Side-chain requirements for a nanobody against a PPM-type phosphatase domain-containing protein

The site on this PPM-type phosphatase domain-containing protein posed a problem of mixed chemistry. Its helices and loops placed nonpolar side chains among charges of both signs and exposed backbone groups, so a binder had to cover the greasy patches without leaving polar neighbors buried and unpaired. The binder here was a 126-residue nanobody. Every structure and outcome described was computed, and none was measured.

Target sequence: MFINKIGMEHLETGMNCQDYGYPEAYCPIVCDGCSQGKHSEVGAKLYCYLVGNCHMTREKAFVKMLNLFGDSPKTLKDYLGFTILELMTTADDFIVHYCGDGYIILEDNEGNVTFEELSDGEFPKYYIYNYIDGEYLSHYKDGVSFSQKSYPTSKYKKVGIASDGLRYILQADEELKQEFINCLKSGNELKTKLFINRNHKIFKDDVTIVF

Starting nanobody: EVQLLESGGGLVQPGGSLRLSCAASGFYLGYLSMSWVRQAPGKGPEWVSGIYNKDGSTYYADSVQGRFTISRDNSKNTLYLQMNSLRAEDTAVYYCARAYYDEDSDSPNRFDVYSRGQGTLVTVSS

Predicted complex (target, then binder):
Amino acid sequence: MFINKIGMEHLETGMNCQDYGYPEAYCPIVCDGCSQGKHSEVGAKLYCYLVGNCHMTREKAFVKMLNLFGDSPKTLKDYLGFTILELMTTADDFIVHYCGDGYIILEDNEGNVTFEELSDGEFPKYYIYNYIDGEYLSHYKDGVSFSQKSYPTSKYKKVGIASDGLRYILQADEELKQEFINCLKSGNELKTKLFINRNHKIFKDDVTIVF
Amino acid sequence: EVQLLESGGGLVQPGGSLRLSCAASGFYLGYLSMSWVRQAPGKGPEWVSGIYNKDGSTYYADSVQGRFTISRDNSKNTLYLQMNSLRAEDTAVYYCARAYYDEDSDSPNRFDVYSRGQGTLVTVSS
């Protein structure tokens, strides 16, 4: 299931959706753009193409994008200021590599759905900061790096990733939250999109889900 | 603002030594692979040396192997090139550069340079 929906705040201001998702089953990726950046969805799409389709390492992909966009810190923050969640499935584990905030969606073997919040602390963690922002690196002595969480395939039948815009439906009343969970469990992408559209006032920020 | 500022160039006799410095600002040098590149008058750029960010491994072009040593001091955000046994053919503008280390490259030069400083001139002459 793949959801990529613009949030109400961006709809009301005429701004673009700044999330992007790469729903390929072997390497799903979710990116969430900086709200103060202007073109993060463009950079995120290119990142997903270079890593997912071209099989580049993260470092090689970012160097390619630096060569394309130039050395201007403002331009690089506008285009490459996004969080990254990457899901890898092995025989034994679901492995999430992440740089920034977001959510992990967990469906256990009994069909129970839970959500884990990913947080990188008080300061934004964009991977681009390693290349252009020495001021933020004073807060990250070892730089901005990816973190990892693993979930055994013996305990979970399905693992998904989502941008932090998911927080709004998780904070809604229990009846609406359970209706949303039922949409996710159904695997019906259209039903889930219609649910989000009917409840658009709750979804204030862009939301991207790969489940 | 990203800056690389090279210094320590000058005139030196054959067989002499120089130490080049590169002060980095606007990024943390310890997270990036770094290189030295030189450009002799009327010639194209030539990769000289590189340091791999993840394990600190050092690499050298054949023309400088055993004579030049790349190093870094992360606490000062500074890259160095120690140049010994200098020869006339080492005369060039030397650039500090940010680079990508390509683990999958079959090339002896695995460093893809994507930015460089303004350079410092080294002249080796009697």

Numbering runs sequentially along each chain and follows no antibody scheme. Each step edited the baseline, meaning the best design up to that point, and was compared with it.

Step 1 was Y100F, in CDR3. The binder's Tyr100 hydrogen-bonded to target Thr57 and lay against Glu59, Lys60 and Val63. The prediction was a worse binder, and the starting design remained the baseline. The variant could not be placed reliably on the target, so its contacts were unknown. Because phenylalanine lacks only the hydroxyl, that group presumably helped in this setting.

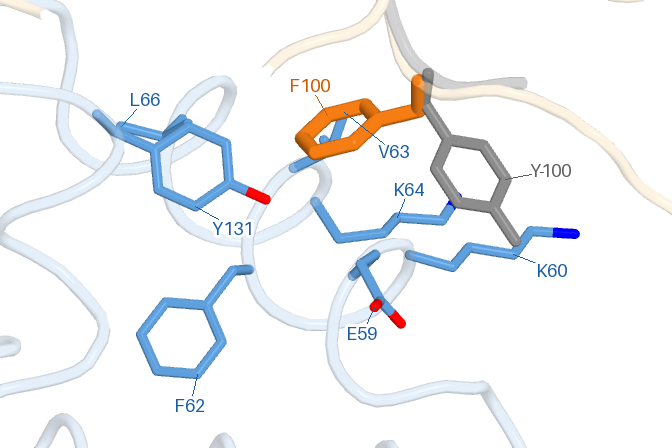
Y100F laid onto the baseline pose, with the old side chain gray, the new one orange and target residues, including Glu59, Lys60 and Val63, blue. In every panel, a dashed line is a polar contact in that particular model; the text follows the consensus of the predictions, so the two can differ.

Step 2, G26D, changed a CDR1 glycine whose backbone hydrogen-bonded to the backbone of target Asp133. The edit was predicted to be unfavorable for binding and was dropped. No dependable pose emerged. Aspartate may have been repelled by the acidic target residue, or may have restricted a backbone shape that glycine adopts easily.

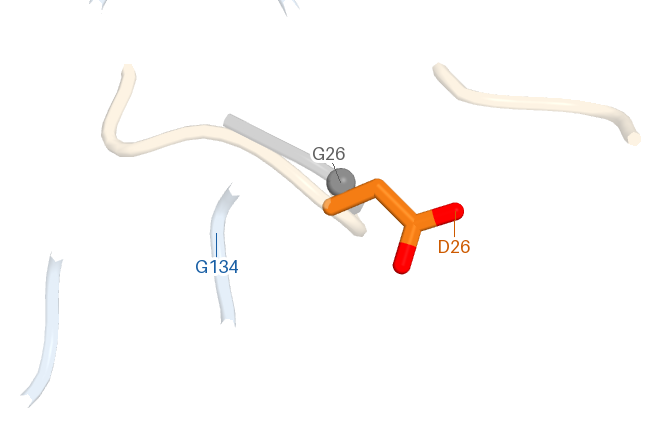
G26D superimposed on the baseline pose, with target Gly134.

In step 3, L32Y replaced the CDR1 leucine that rested on target Tyr131. Predicted binding weakened relative to the baseline, and leucine stayed. The variant's placement was uncertain, but a longer, rigid ring may have fitted poorly against this helical part of the target.

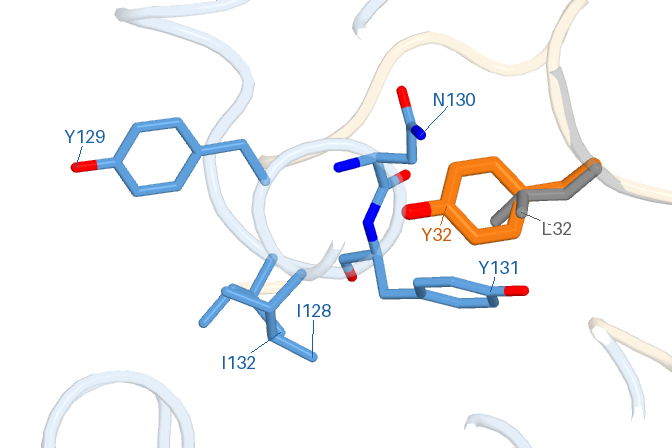
L32Y laid onto the baseline pose near target Asn130, Tyr131 and Ile132.

Step 4 combined L32W and Y100W. The binder's Leu32 had touched target Tyr131, while its Tyr100 had met target Thr57, Glu59, Lys60 and Val63. The pair gave a worse predicted binder, and neither edit was kept. Added bulk was a plausible cause, though no trustworthy pose supported that idea and this step could not separate the edits.

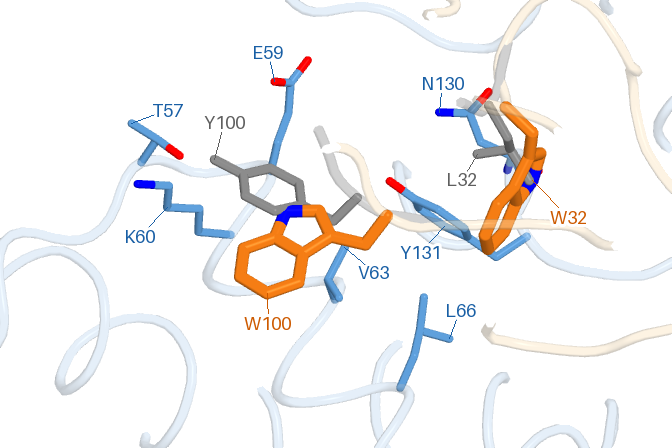
L32W and Y100W, with target residues including Lys60, Val63, Asn130 and Tyr131.

Step 5, Y100E, put a carboxylate in place of the binder ring that lay across target Glu59, Lys60 and Val63. It was computed to be unfavorable for binding and was set aside. The new contacts could not be established. Glutamate might have paired with the target lysine, but it gave up aromatic surface and probably brought like charge near target Glu59.

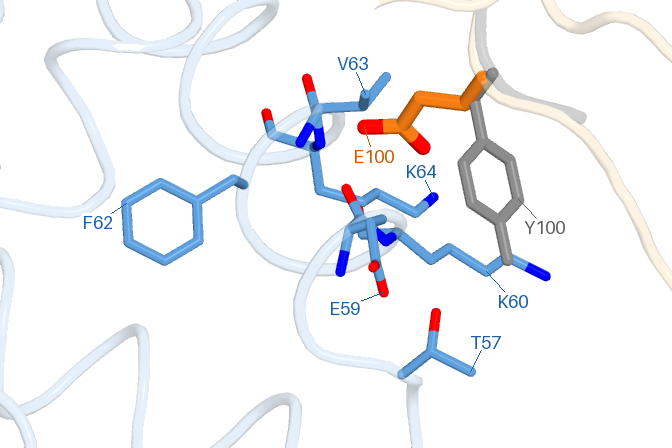
Y100E overlaid on the baseline pose beside target Thr57, Glu59, Lys60 and Val63.

Step 6 was R98K, in CDR3. The binder's Arg98 formed a salt bridge with target Asp71 and a hydrogen bond to the backbone of target Tyr131. Modelled binding was weaker than the baseline's, so arginine remained. The variant had no reliable pose. Lysine preserved the charge, which suggested that the reach and spread of hydrogen-bond donors in arginine also mattered.

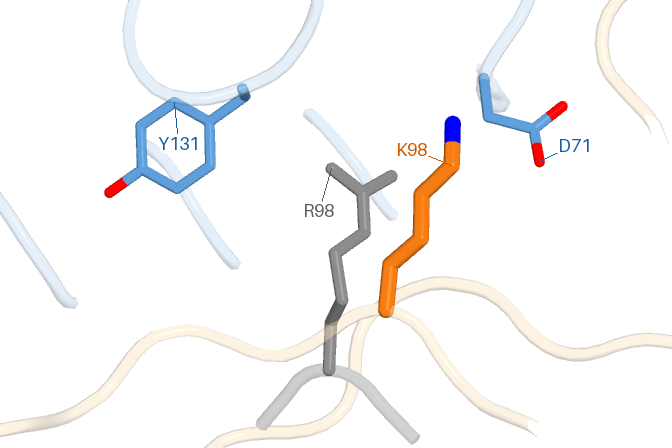
R98K with target Asp71 and Tyr131.

Step 7, D102Y, replaced the CDR3 aspartate that formed a salt bridge with target Lys60. The result was a worse binder by prediction, and the baseline stood. Where the tyrosine would sit was unresolved, but a neutral ring could not reproduce the ion pair, and that loss was the simplest explanation.

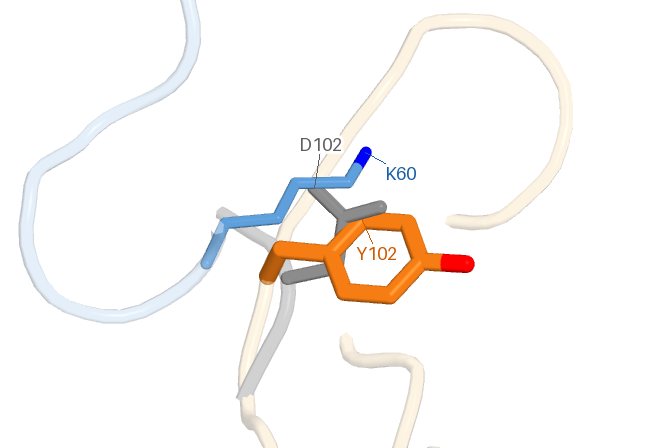
D102Y laid onto the baseline pose next to target Lys60.

Step 8, L32V, shortened the binder side chain lying against target Tyr131. The calculation found it unfavorable for binding, and it was not retained. No convincing placement was obtained. Valine is still nonpolar, but it branches closer to the backbone and may have fallen short of the target ring.

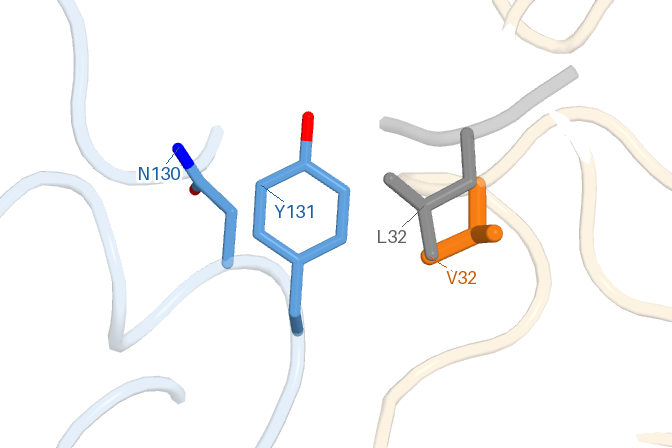
L32V with target Asn130 and Tyr131.

Step 9 made Y100W alone, replacing the tyrosine that bonded to target Thr57 and covered part of the neighboring helix. Predicted binding weakened against the baseline, and tyrosine stayed. The pose was again uncertain; the larger indole may have suited neither the space nor the hydrogen bond. This edit could have accounted for step 4, leaving the effect of L32W unknown.

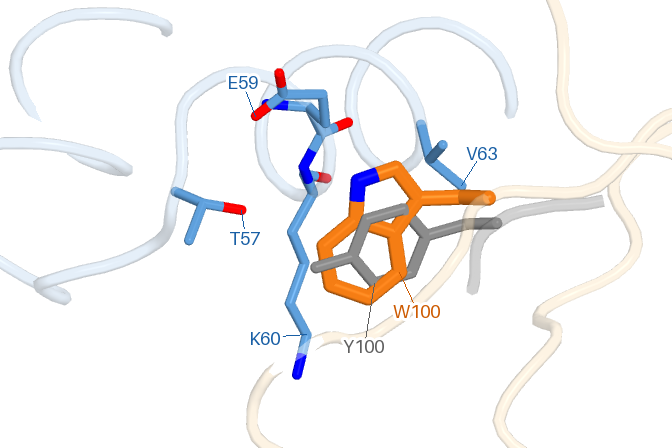
Y100W with target Thr57, Glu59, Lys60 and Val63.

Step 10 paired Y31T with R98H. In CDR1, Tyr31 contacted target Leu137, Asp142 and Gly143 and hydrogen-bonded to the backbone of the latter residues, Asp142 and Gly143. The binder's Arg98 linked target Asp71 and Tyr131. A worse binder was predicted, and both edits were discarded. There was no dependable model of the contacts. Histidine, short and mostly neutral, was unlikely to preserve the salt bridge, but neither edit could be singled out.

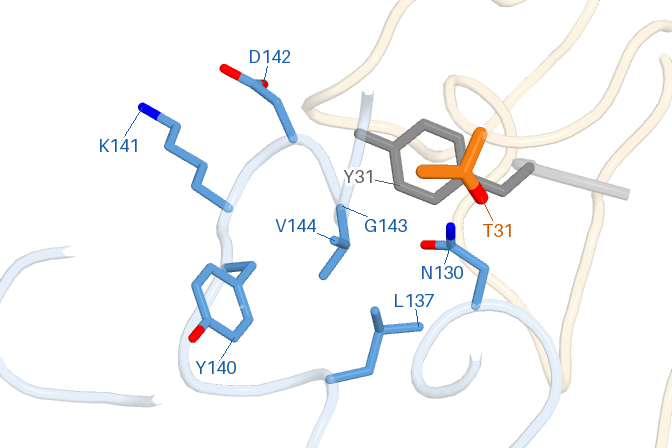
Y31T with target residues including Asn130, Leu137, Asp142 and Gly143.

Step 11, L32N, exchanged the leucine on target Tyr131 for a polar residue of similar size. The edit was predicted to be unfavorable for binding and was dropped. Its geometry remained unsettled. Together with the tyrosine and valine variants, it suggested that this position needed both the shape and the nonpolar character of leucine.

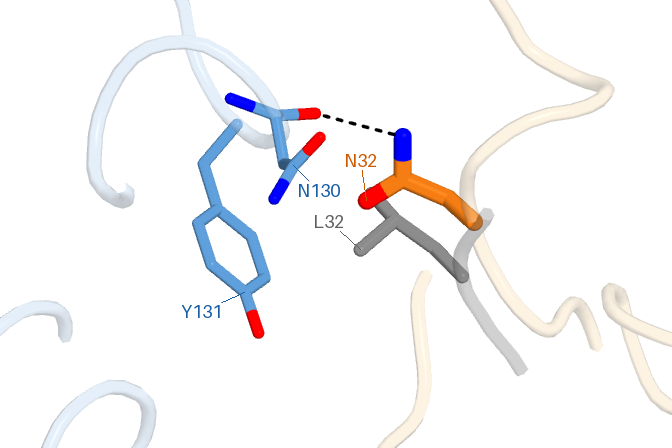
L32N beside target Asn130 and Tyr131.

Step 12 was F27L, in CDR1, where Phe27 only grazed target Asn130, Tyr131, Ile132, Gly134 and Leu137. Computed binding weakened, leaving the starting design as the baseline. The variant could not be positioned with confidence, and such faint contacts did not explain the loss. The ring may instead have supported the fold of its own loop.

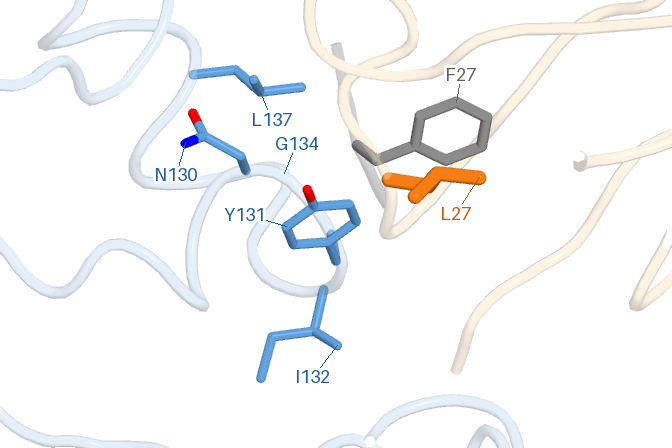
F27L with target Asn130, Tyr131, Ile132, Gly134 and Leu137.

Step 13, Y28R, replaced a CDR1 tyrosine that leaned on target Leu137. The prediction was a better binder, and this variant became the baseline. The new Arg28 formed a salt bridge with target Asp133. A long, positive side chain probably suited this acidic loop residue, whose backbone the binder had already engaged in the starting design.

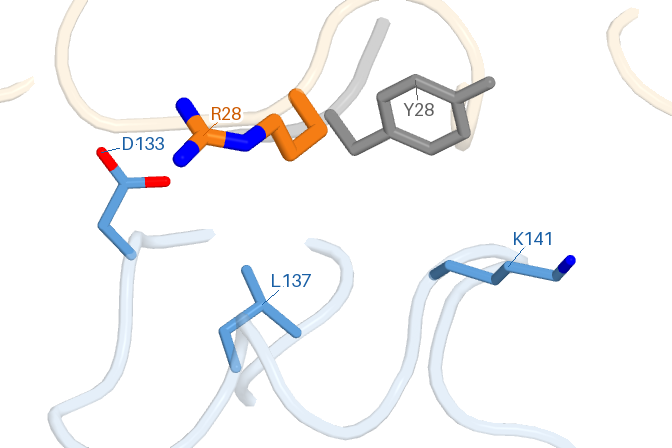
Y28R with target Asp133, Leu137 and Lys141.

Step 14 combined Y31F and D112E. In this baseline, the binder's Tyr31 touched target Leu137, Asp142 and Gly143 and hydrogen-bonded to the backbone of Tyr140 and Gly143, while Asp112 in CDR3 had no persistent target contact. The pair was predicted to be favorable for binding, and both edits were carried forward.

Phe31 gave up those hydrogen bonds but lay against target Asn130, Leu137, Lys141, Asp142 and Gly143, and Glu112 found no lasting partner on the target. Elsewhere, the binder's Arg28 gained contact with target Leu137, and its Tyr100 lost the bond to target Thr57 and the contact with Glu59. Repacking around position 31 was a plausible source of the gain, but neither edit was tested alone. The Thr57 bond appeared dispensable here, so it was at best an uncertain explanation for step 1.

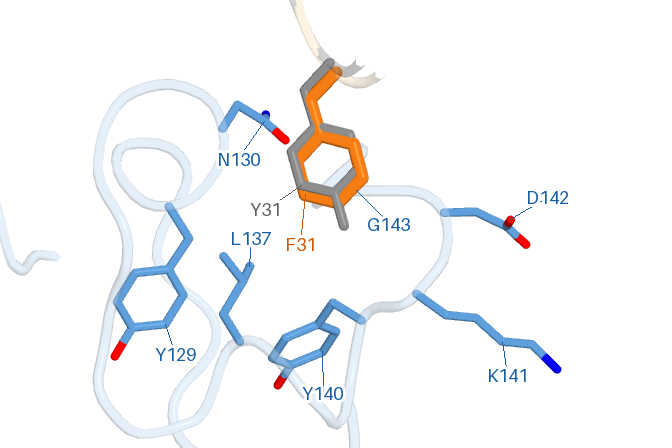
Y31F among target Asn130, Leu137, Lys141, Asp142 and Gly143.

Step 15, G30K, added a side chain at a CDR1 position with no consistent target contact. Predicted binding was essentially unchanged relative to the baseline, so glycine was kept. Lys30 hydrogen-bonded to the backbone of target Lys141. The cost of ordering a flexible lysine and displacing water may have cancelled the value of that bond.

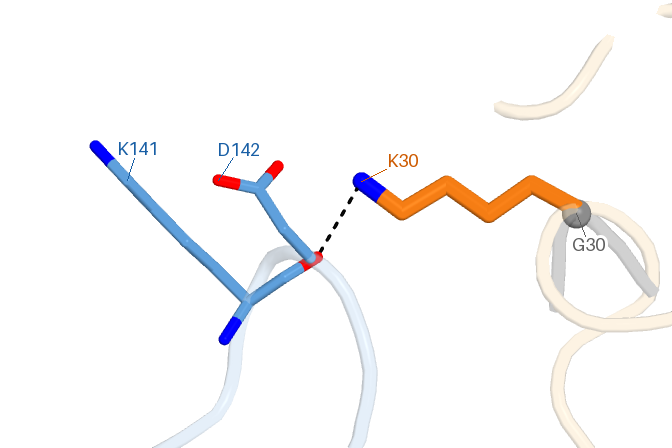
G30K with target Lys141 and Asp142.

Step 16, R98Y, replaced the binder arginine that joined target Asp71 to the backbone of Tyr131. It gave a far worse predicted binder and was rejected. No credible pose was found. Tyrosine offered neither the positive charge nor the donor geometry, consistent with the inference from lysine that this spot called specifically for arginine.

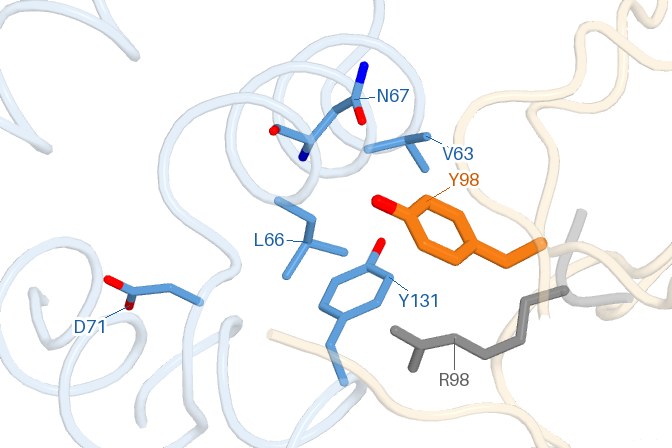
R98Y with target Val63, Leu66, Asn67, Asp71 and Tyr131.

Step 17, F31V, replaced the binder ring that contacted target Asn130, Leu137, Lys141, Asp142 and Gly143. The edit was computed to be favorable for binding and entered the baseline. Val31 retained the contacts with target Asn130, Asp142 and Gly143. Meanwhile, the backbone of the binder's Phe27 gained a hydrogen bond to target Asp133, and its Arg28 came against target Lys141. The smaller residue may have let CDR1 settle closer, so that its neighbors gained more than it gave up.

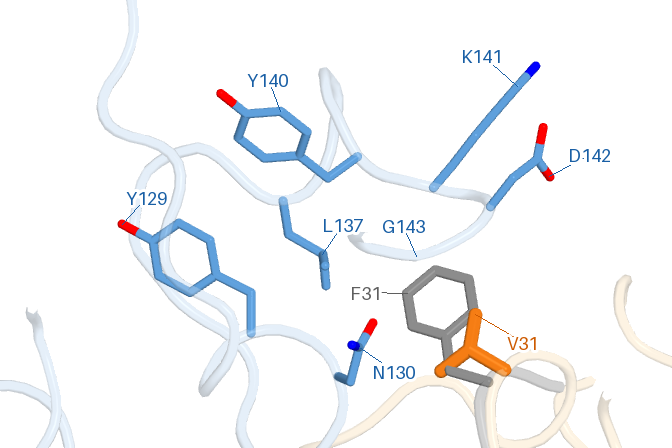
F31V with target residues including Asn130, Leu137, Asp142 and Gly143.

Step 18 was R28M. By then the binder's Arg28 lay along target Leu137 and Lys141, and its earlier salt bridge was no longer evident. Predicted binding weakened relative to the baseline, and arginine stayed. Met28 touched the same target residues, but the binder lost the bond from Phe27 to target Asp133 and the contact of Val31 with target Asp142. Arginine's charge may have helped hold the loop near these acidic residues even without a direct ion pair.

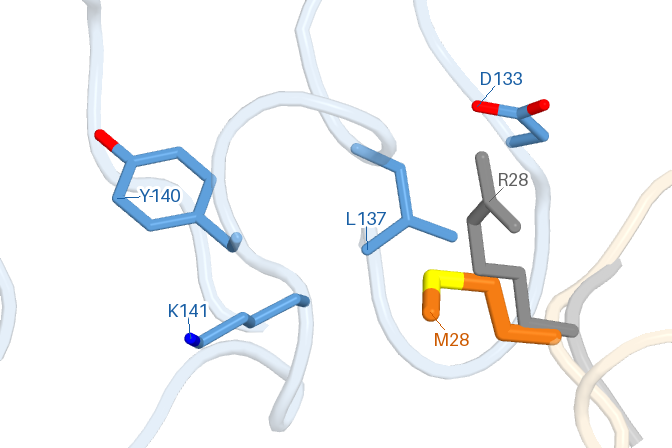
R28M with target Asp133, Leu137, Tyr140 and Lys141.

The best design overall came from step 17 and differed from the start by Y28R, Y31V and D112E. It was predicted to bind far better than the starting nanobody, although confidence in its modelled interface was only moderate.

Final nanobody: EVQLLESGGGLVQPGGSLRLSCAASGFRLGVLSMSWVRQAPGKGPEWVSGIYNKDGSTYYADSVQGRFTISRDNSKNTLYLQMNSLRAEDTAVYYCARAYYDEDSDSPNRFEVYSRGQGTLVTVSS

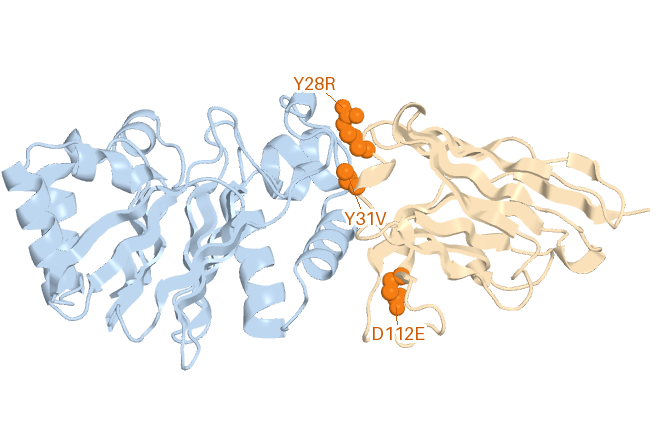
The whole final complex, with the target pale blue, the binder pale orange and the side chains changed by Y28R, Y31V and D112E as orange spheres.

The predictions favored a binder whose CDR3 kept Arg98 for target Asp71 and the Tyr131 backbone, Asp102 for target Lys60, and Tyr100 against target Lys60 and Val63. The binder's Tyr114 also covered target Val63 and Tyr131, and its Val2 touched target Asp71, though neither position was varied. In CDR1, they favored Gly26 and Phe27 with their backbones bonded to target Asp133, a long positive side chain at 28, compact valine over phenylalanine at 31, and leucine at 32 against target Asn130 and Tyr131. Lysine at binder position 30 brought no predicted benefit, and the contribution of Glu112 remained unresolved. The binder changes they disfavored were an acid at 26, leucine at 27, the neutral residues tried at 28, a larger, smaller or polar residue at 32, and every tested replacement of Arg98, Tyr100 or Asp102, including those that looked conservative.